Biochemist: The target is an MD-2-related lipid-recognition domain-containing protein from Araneoidea: MYLKALFFALVINYAASEQVPFVPCKGQSAVLSVAITPCNSKQIEGWKTCLLPHESRVRVEAAVLAPFSASQLEVVASANLNGHTIPLPNSGSNPCLENITPGCPVKEDRMYIFTFHFDVLKYYPSGRMQILFLVRDKKSKRNIGCVKLPVVIRGH

The starting minibinder is: GISPEEREELREAVAALVPKILRDARQYQAADAAYRESGGSDDADAFKEIRDAYKDDLEQAARALRRLLRKLGLLPDDEEDEQ

Modelled complex:
Amino acid sequence: MYLKALFFALVINYAASEQVPFVPCKGQSAVLSVAITPCNSKQIEGWKTCLLPHESRVRVEAAVLAPFSASQLEVVASANLNGHTIPLPNSGSNPCLENITPGCPVKEDRMYIFTFHFDVLKYYPSGRMQILFLVRDKKSKRNIGCVKLPVVIRGH
Amino acid sequence: GISPEEREELREAVAALVPKILRDARQYQAADAAYRESGGSDDADAFKEIRDAYKDDLEQAARALRRLLRKLGLLPDDEEDEQ
């Protein structure tokens, strides 16, 4: 009864977040949906795109149906700018510490919310970028979840 | 059997998969239409890759849905492998 109440409260909070489209990663992805908070969205070439100001901090949340059971996970996070891939600061981190609800280990066919923050640093160039967030089993390197998020970094 | 709590969690996962499958199907159709209408080699390749990514994601979601429905007893169990 307490576990159901906690899970239900989590689903309600996530469902209130603004959902955004994402590009599935090739090969393996169990991502059900993605939310970005806050998102000053605009339609750019038919795609709902968040406009992210410099010096802002956004929360990226993904609902994931775990495709297999795993206890040791790692994050791969990067940005693609003009064909160049740049690692983000949270790449290589252990998401089990504070980034997975209800927590690790993840169990096959159970739902989880993965939460990450993206800091838009003042020296990031303005313009379009694509953010990759990937969580994988540290031992096997198999993906638990992976998304590509087109966003726009704007001045101000 | 599975516990009542596990059964409820599986039901909630099934409920989340249905709208995802519908969204993947719509995105596949939109990308395929854009691919067919593009005519240009650079733009066409991009739409084709997006279309193929949604097709792959849709197939994975469909497999997950069937697996969850079997765990819930809502599909026949045909995992006998004596054959």
């Amino acid at each position: 009864m307490y576990l159901k109440a906690l899970f239900f409260a989590l689903v309600i909070n996530y469902a209130a977040s603004e959902q955004v489209p994402f590009v599935p990663c090739k090969g393996q992805s169990a991502v059900l949906s993605v939310a970005i908070t806050p998102c000053n969205s605009k339609q750019i070439e038919g795609w709902k795109t968040c406009l992210l100001p410099h010096e802002s901090r956004v929360r990226v949340e993904a609902a994931v149906l775990a495709p297999f059971s795993a206890s040791q996970l790692e994050v791969v996070a990067s940005a693609n700018l003009n064909g160049h891939t740049i690692p983000l600061p949270n790449s290589g981190s252990n998401p089990c510490l504070e980034n997975i609800t209800p927590g690790c280990p993840v169990k096959e066919d159970r739902m989880y919310i993965f939460t990450f923050h993206f800091d838009v640093l003042k020296y990031y160039p303005s313009g379009r970028m694509q953010i990759l967030f990937l969580v994988r089993d540290k031992k096997s390197k198999r993906n638990i979840g992976c998304v590509k998020l087109p966003v726009v970094i704007r001045g101000h | 059997g599975i516990s009542p709590e596990e059964r409820e969690e599986l039901r909630e996962a099934v409920a989340a998969l249905v709208p995802k499958i519908l969204r993947d199907a719509r995105q596949y159709q939109a990308a395929d239409a854009a691919y067919r209408e593009s005519g240009g080699s650079d733009d066409a390749d991009a739409f084709k890759e997006i279309r193929d990514a949604y097709k792959d994601d849709l197939e994975q979601a469909a497999r997950a849905l069937r697996r969850l429905l079997r765990k819930l007893g809502l599909l026949p169990d045909d995992e006998e492998d004596e054959q």

Structural biologist: All structures and binding effects here are computed predictions, not laboratory measurements.

Biochemist: Binder Leu68 rests against target Asp109, with which Lys71 forms a salt bridge. Do alanine in place of Leu68 and serine in place of Lys71 make a better binder?

Structural biologist: No, a far worse one is predicted, with no reliable placement. Shortening both side chains probably strips packing and charge pairing from target Asp109.

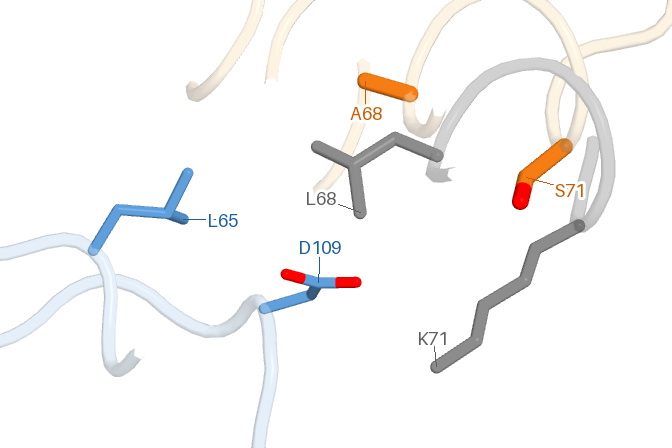
Binder Ala68 and Ser71 near target Leu65 and Asp109, with old side chains gray, new ones orange and target residues blue. Throughout, dashed lines are the polar contacts of just the one model drawn; a bond that most other predictions lack is treated as absent in the text.

Biochemist: Next, tyrosine, leucine, isoleucine and lysine replace binder Glu8, Ala13, Lys20 and Leu68, respectively. Glu8 has no steady partner; the others touch target Met111, Val31 and Leu32, and Asp109. Is predicted binding lower or higher?

Structural biologist: Much lower, without a convincing pose. Isoleucine cannot reproduce lysine's hydrogen bond to the target's Val31 backbone, one possible cause.

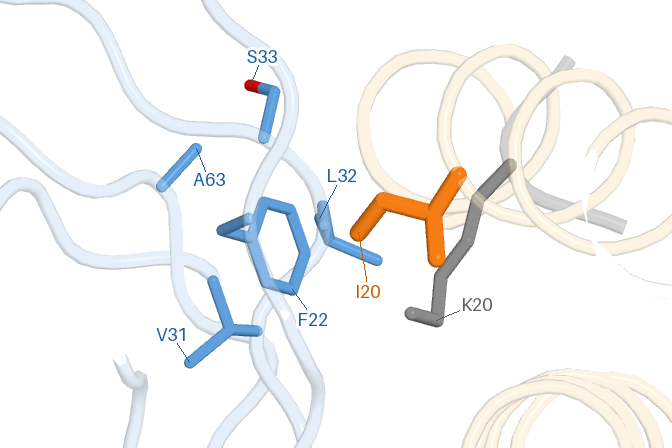
Binder Ile20, overlaid on the parent's pose, near target Val31 and Leu32.

Biochemist: Aspartate replaces binder Glu6, asparagine Ala13, and glutamate both Asp56 and Ala62. Only Ala13, on target Met111, and Asp56, grazing target Gly27, have partners. Does this favour binding or disfavour it?

Structural biologist: It strongly disfavours predicted binding. The complex is too uncertain to single out a culprit.

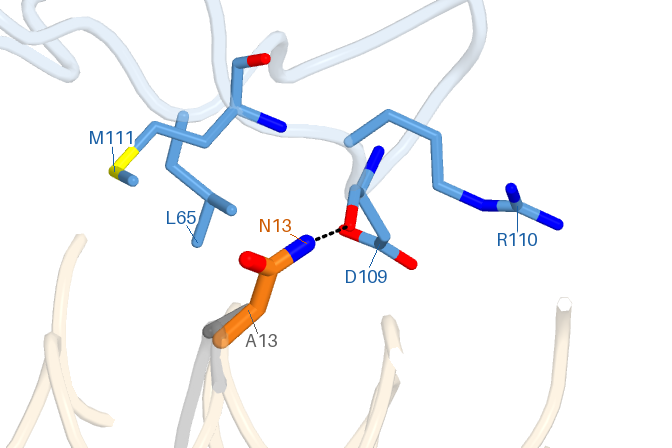
Binder Asn13 near target Asp109 and Met111.

Biochemist: Binder Leu17 touches target Leu32 and Leu65; Glu5 has no steady contact. Are phenylalanine in place of Leu17 and aspartate in place of Glu5 bad news?

Structural biologist: Yes, predicted binding falls. Yet Phe17 keeps both leucine contacts, Asp5 pairs with target Lys4, and binder Leu68 reaches target Leu65. The contacts don't explain the decline.

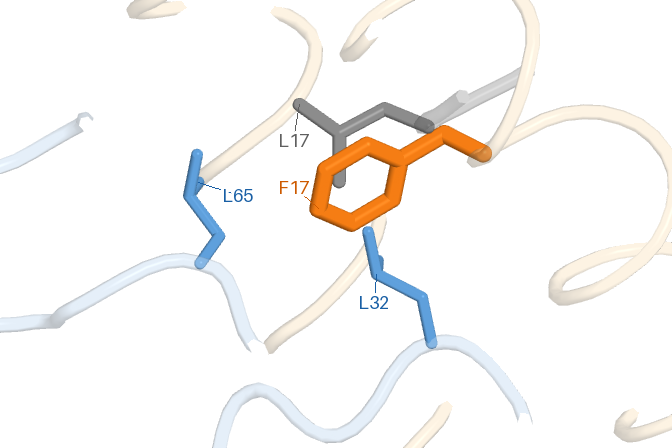
Binder Phe17 beside target Leu32 and Leu65.

Biochemist: Proline, histidine, glutamate and glutamine replace binder Ala16, Ala53, Gln60 and Lys71. The originals meet target Met111, Pro24 (faintly), Gly27 through Ser29, and Asp109. Is this a better binder?

Structural biologist: No, it's predicted to be much worse, with no dependable docking. Proline may disrupt the first helix, and Gln71 cannot form a salt bridge.

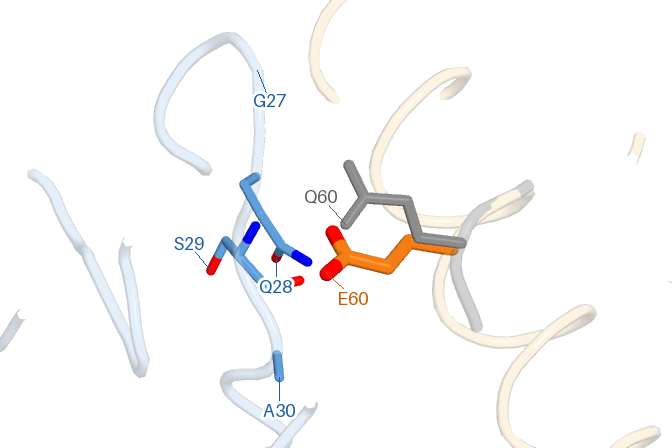
Binder Glu60, overlaid on the parent's pose, near target Gly27 through Ala30.

Biochemist: Binder Ala13 touches target Met111, and Arg67 pairs with target Glu108 and Asp109. Is binding lower or higher with valine in place of Ala13 and alanine in place of Arg67?

Structural biologist: Far lower in the prediction, and the pose is uncertain. Removing a positive charge from that acidic patch plausibly contributes.

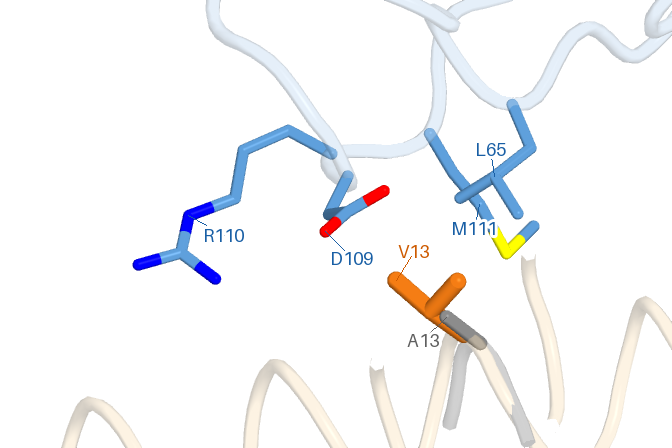
Binder Val13, overlaid on the parent's pose, near target Leu65 and Met111.

Biochemist: Glutamine replaces binder Ala13, against target Met111, and arginine replaces Lys71, paired with target Asp109. Does that favour binding?

Structural biologist: It heavily disfavours modelled binding, leaving no trustworthy complex. Charge is preserved, so side-chain shape at either site may matter.

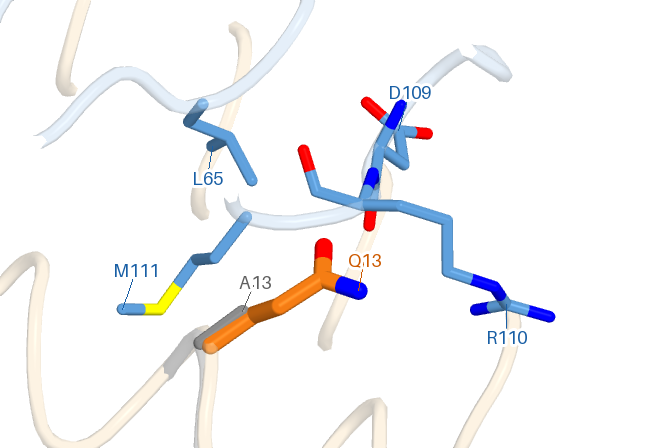
Binder Gln13, overlaid on the parent's pose, near target Asp109 and Met111.

Biochemist: Binder Leu10 brushes target Asp109, in the acidic patch Arg67 engages. Are proline in place of Leu10 and lysine in place of Arg67 bad news?

Structural biologist: Yes, very bad for predicted binding; no clear pose emerges. Proline could break the helix, or lysine could fail to span both acids as arginine does.

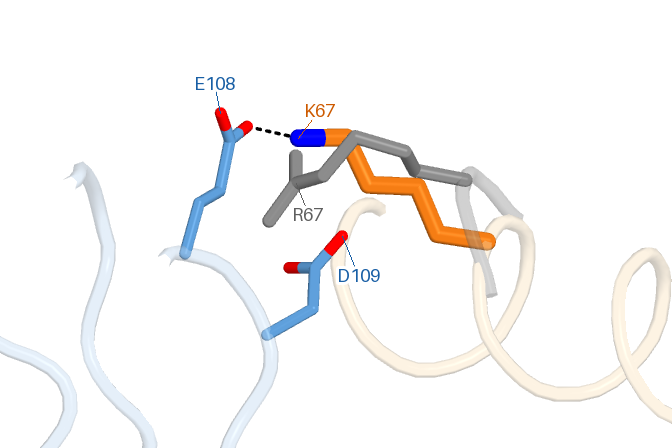
Binder Lys67 near target Glu108 and Asp109.

Biochemist: Alanine replaces binder Asp56, which grazes target Gly27, and phenylalanine replaces Arg67 at the acidic patch. Does this trial make a better binder?

Structural biologist: No, a far worse one by prediction, without reliable docking. A neutral ring probably suits those carboxylates poorly.

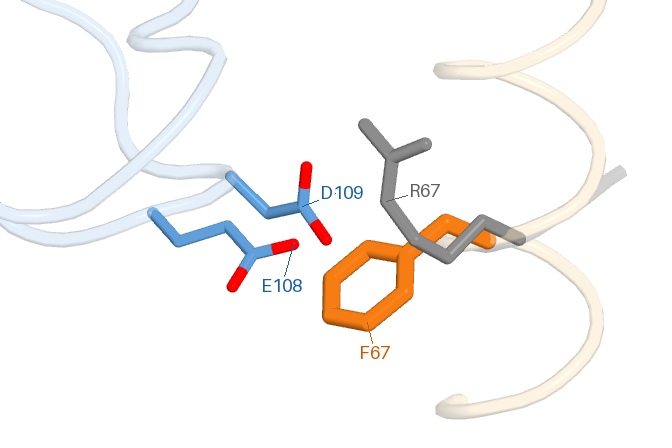
Binder Phe67, overlaid on the parent's pose, near target Glu108 and Asp109.

Biochemist: Binder Glu9 pairs with target Arg110. Gln60 touches target Gln28 and hydrogen-bonds to the flanking Gly27 and Ser29 backbones. Is binding lower or higher with histidine in place of Glu9 and leucine in place of Gln60?

Structural biologist: Higher, by prediction, so this becomes the parent. His9 lies against target Arg110, and Leu60 against target Gly27 and Gln28. Binder Ala13 shifts from target Met111 to Leu65. Packing may outweigh the lost polar bonds, which compete with water, but neither swap is isolated.

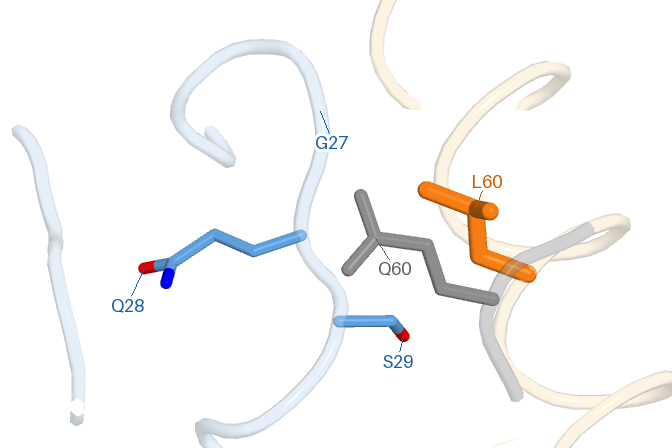
Binder Leu60 beside target Gly27, Gln28 and Ser29.

Biochemist: Methionine, glutamine, phenylalanine and asparagine replace binder Glu12, Lys20, Gln27 and Lys71. Glu12 skims target Met111, and Gln27 target Pro21 and Trp47. Lys20 holds target Ser29, Val31 and Leu32; Lys71 engages the acidic patch. Is binding favoured or disfavoured?

Structural biologist: Strongly disfavoured in the model, with uncertain placement. Losing two well-connected lysines is a plausible reason.

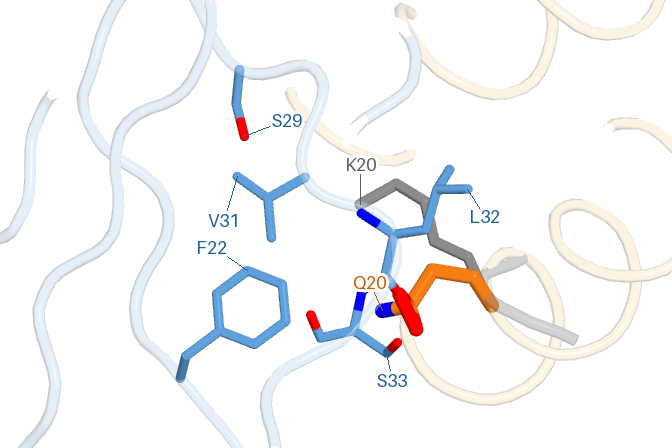
Binder Gln20 near target Ser29, Val31 and Leu32.

Biochemist: Binder Gln27 only skims target Pro21 and Trp47, and Ala30 lacks a steady partner. Are asparagine in place of Gln27 and histidine in place of Ala30 bad news?

Structural biologist: No, good news for predicted binding, and both join the parent. Each contacts target Trp47, while His30 also rests on target Gly46 and hydrogen-bonds to its backbone. Together they seem to extend the interface.

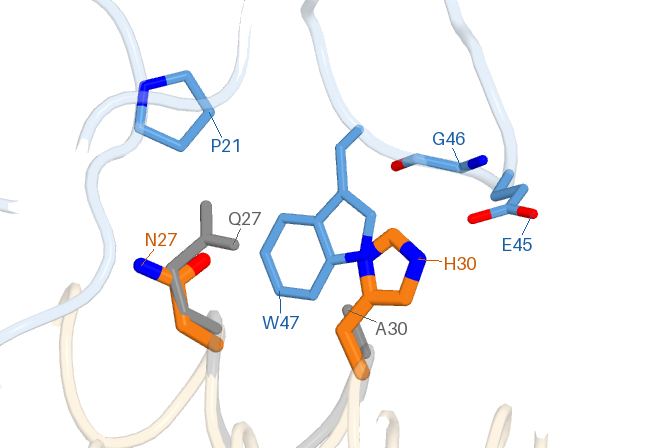
Binder Asn27 and His30 near target Gly46 and Trp47.

Biochemist: Tyrosines replace binder Glu12 and Arg67, serine Ala16, and threonine Arg23. Glu12 and Ala16 graze target Met111, Arg23 bonds to target Leu32's backbone, and Arg67 holds the acidic patch. Does that improve the binder?

Structural biologist: No, predicted binding is far worse, with no credible pose. Losing both arginines' polar interactions may be responsible.

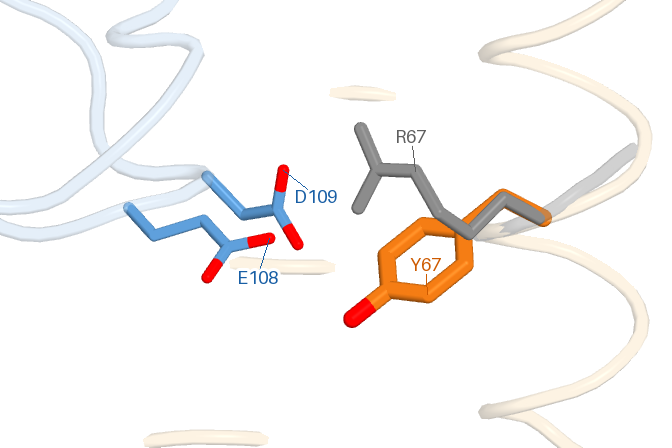
Binder Tyr67, overlaid on the parent's pose, near target Glu108 and Asp109.

Biochemist: Leucines replace binder Lys20 and Ala31, tryptophan Arg23, and tyrosine Asp24. Lys20 and Arg23 bond to the target's Val31 and Leu32 backbones, Asp24 brushes target Ser29, and Ala31 meets target Trp47. Is predicted binding lower or higher?

Structural biologist: Much lower, and the docking is unresolved. Hydrophobic replacements probably serve that backbone poorly, and their bulk may crowd it.

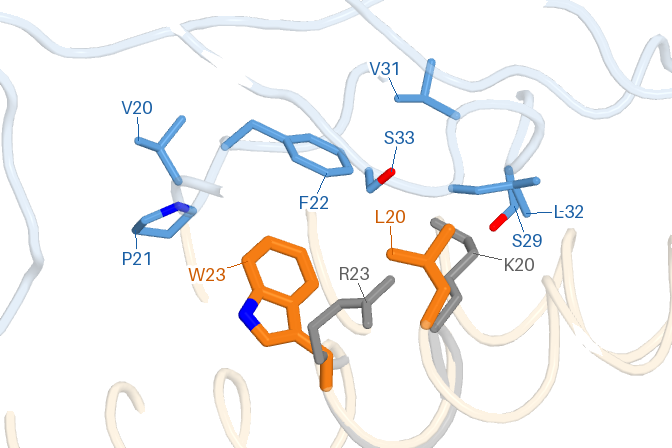
Binder Trp23 and Leu20, overlaid on the parent's pose, near target Val31 and Leu32.

Biochemist: Methionine, isoleucine, valine and glutamate replace binder Asp57, Leu60, Ala61 and Arg67. The originals meet target Pro24 and Ser29, Gly27 and Gln28, Ser29 (lightly), and the acidic patch. Does this favour binding?

Structural biologist: It greatly disfavours predicted binding. The first three replacements all touch target Ser29, but position 57's hydrogen bonds vanish, and Glu67 has no steady contact. Lost polar bonds and charge repulsion likely outweigh any added packing.

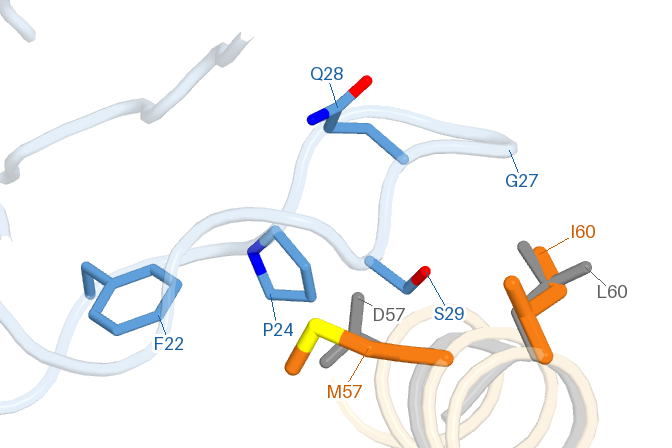
Binder Met57 and Ile60 near target Pro24, Gly27 and Ser29.

Biochemist: Binder Asp24 brushes target Ser29, and Ala31 sits against target Trp47. Are glutamate in place of Asp24 and asparagine in place of Ala31 bad news?

Structural biologist: Yes, modelled binding weakens. Glu24 only grazes target Phe22 and Pro24, while binder positions 30 and 31 stop packing against target Trp47. That ring may prefer a small nonpolar neighbour.

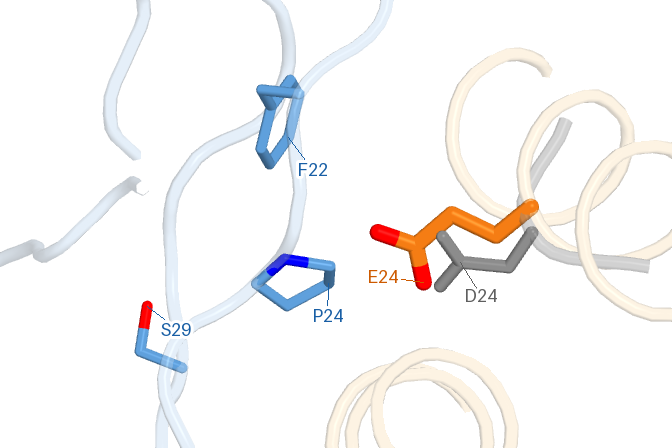
Binder Glu24 near target Phe22, Pro24 and Ser29.

Biochemist: Asparagine, lysine, serine and phenylalanine replace binder Ala13, Asp43, Asp57 and Leu68. Asp43 lacks a steady partner; the others touch target Leu65, Pro24 and Ser29, and Asp109. Does this make a better binder?

Structural biologist: Yes, by prediction, and all four are kept. Asn13 hydrogen-bonds to target Asp109's backbone, Lys43 pairs with target Glu45, Ser57 preserves aspartate's contacts, and Phe68 spans target Leu65 and Asp109. These gains apparently offset binder Arg67 losing target Glu108, though no single swap earns the credit. Asn13 also appears in a far worse variant, so its company matters.

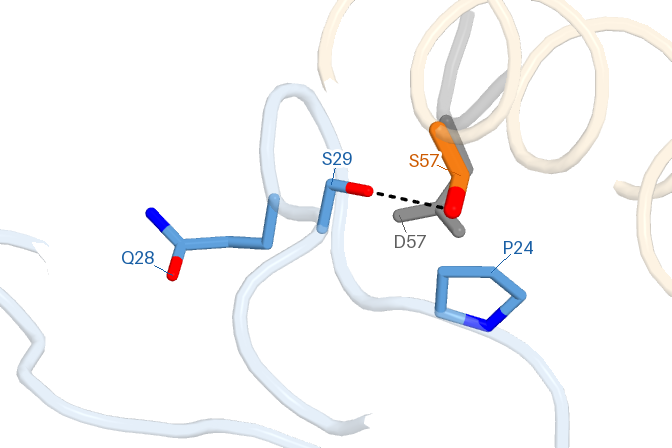
Binder Ser57 beside target Pro24, Gln28 and Ser29.

Biochemist: Which design is best overall?

Structural biologist: That one, predicted to bind far better than the start, with a confidently modelled interface: GISPEEREHLRENVAALVPKILRDARNYQHADAAYRESGGSDKADAFKEIRDAYKDSLELAARALRRFLRKLGLLPDDEEDEQ

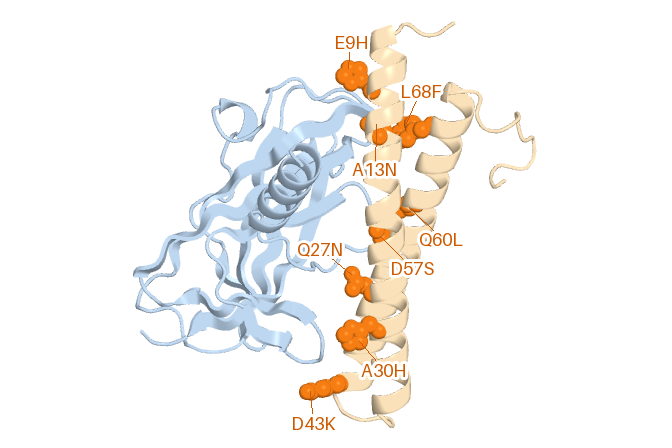
The final complex, target pale blue and binder pale orange, with side chains changed from the start as orange spheres.

Biochemist: What does this target want from a binder?

Structural biologist: The predictions favour positive side chains facing its acids: binder Arg67 and Lys71 at target Asp109, and Lys43 at target Glu45. They also favour hydrogen-bond donors for its backbone, with binder Asn13, Lys20, Arg23 and Tyr54 reaching target Asp109, Val31, Leu32 and Phe22, respectively.

For packing, they favour hydrophobic Leu17 and Phe68 on target Leu65, His9 against target Arg110, and Asn27, His30 and small Ala31 around target Trp47. The target loop around Ser29 suits binder Leu60 alongside a short, hydrogen-bonding residue at 57.

They argue against prolines in the first helix, removing the charge at binder 67 or 71, and replacing Lys20 or Arg23. Since every trial combines swaps, each of these preferences remains an inference.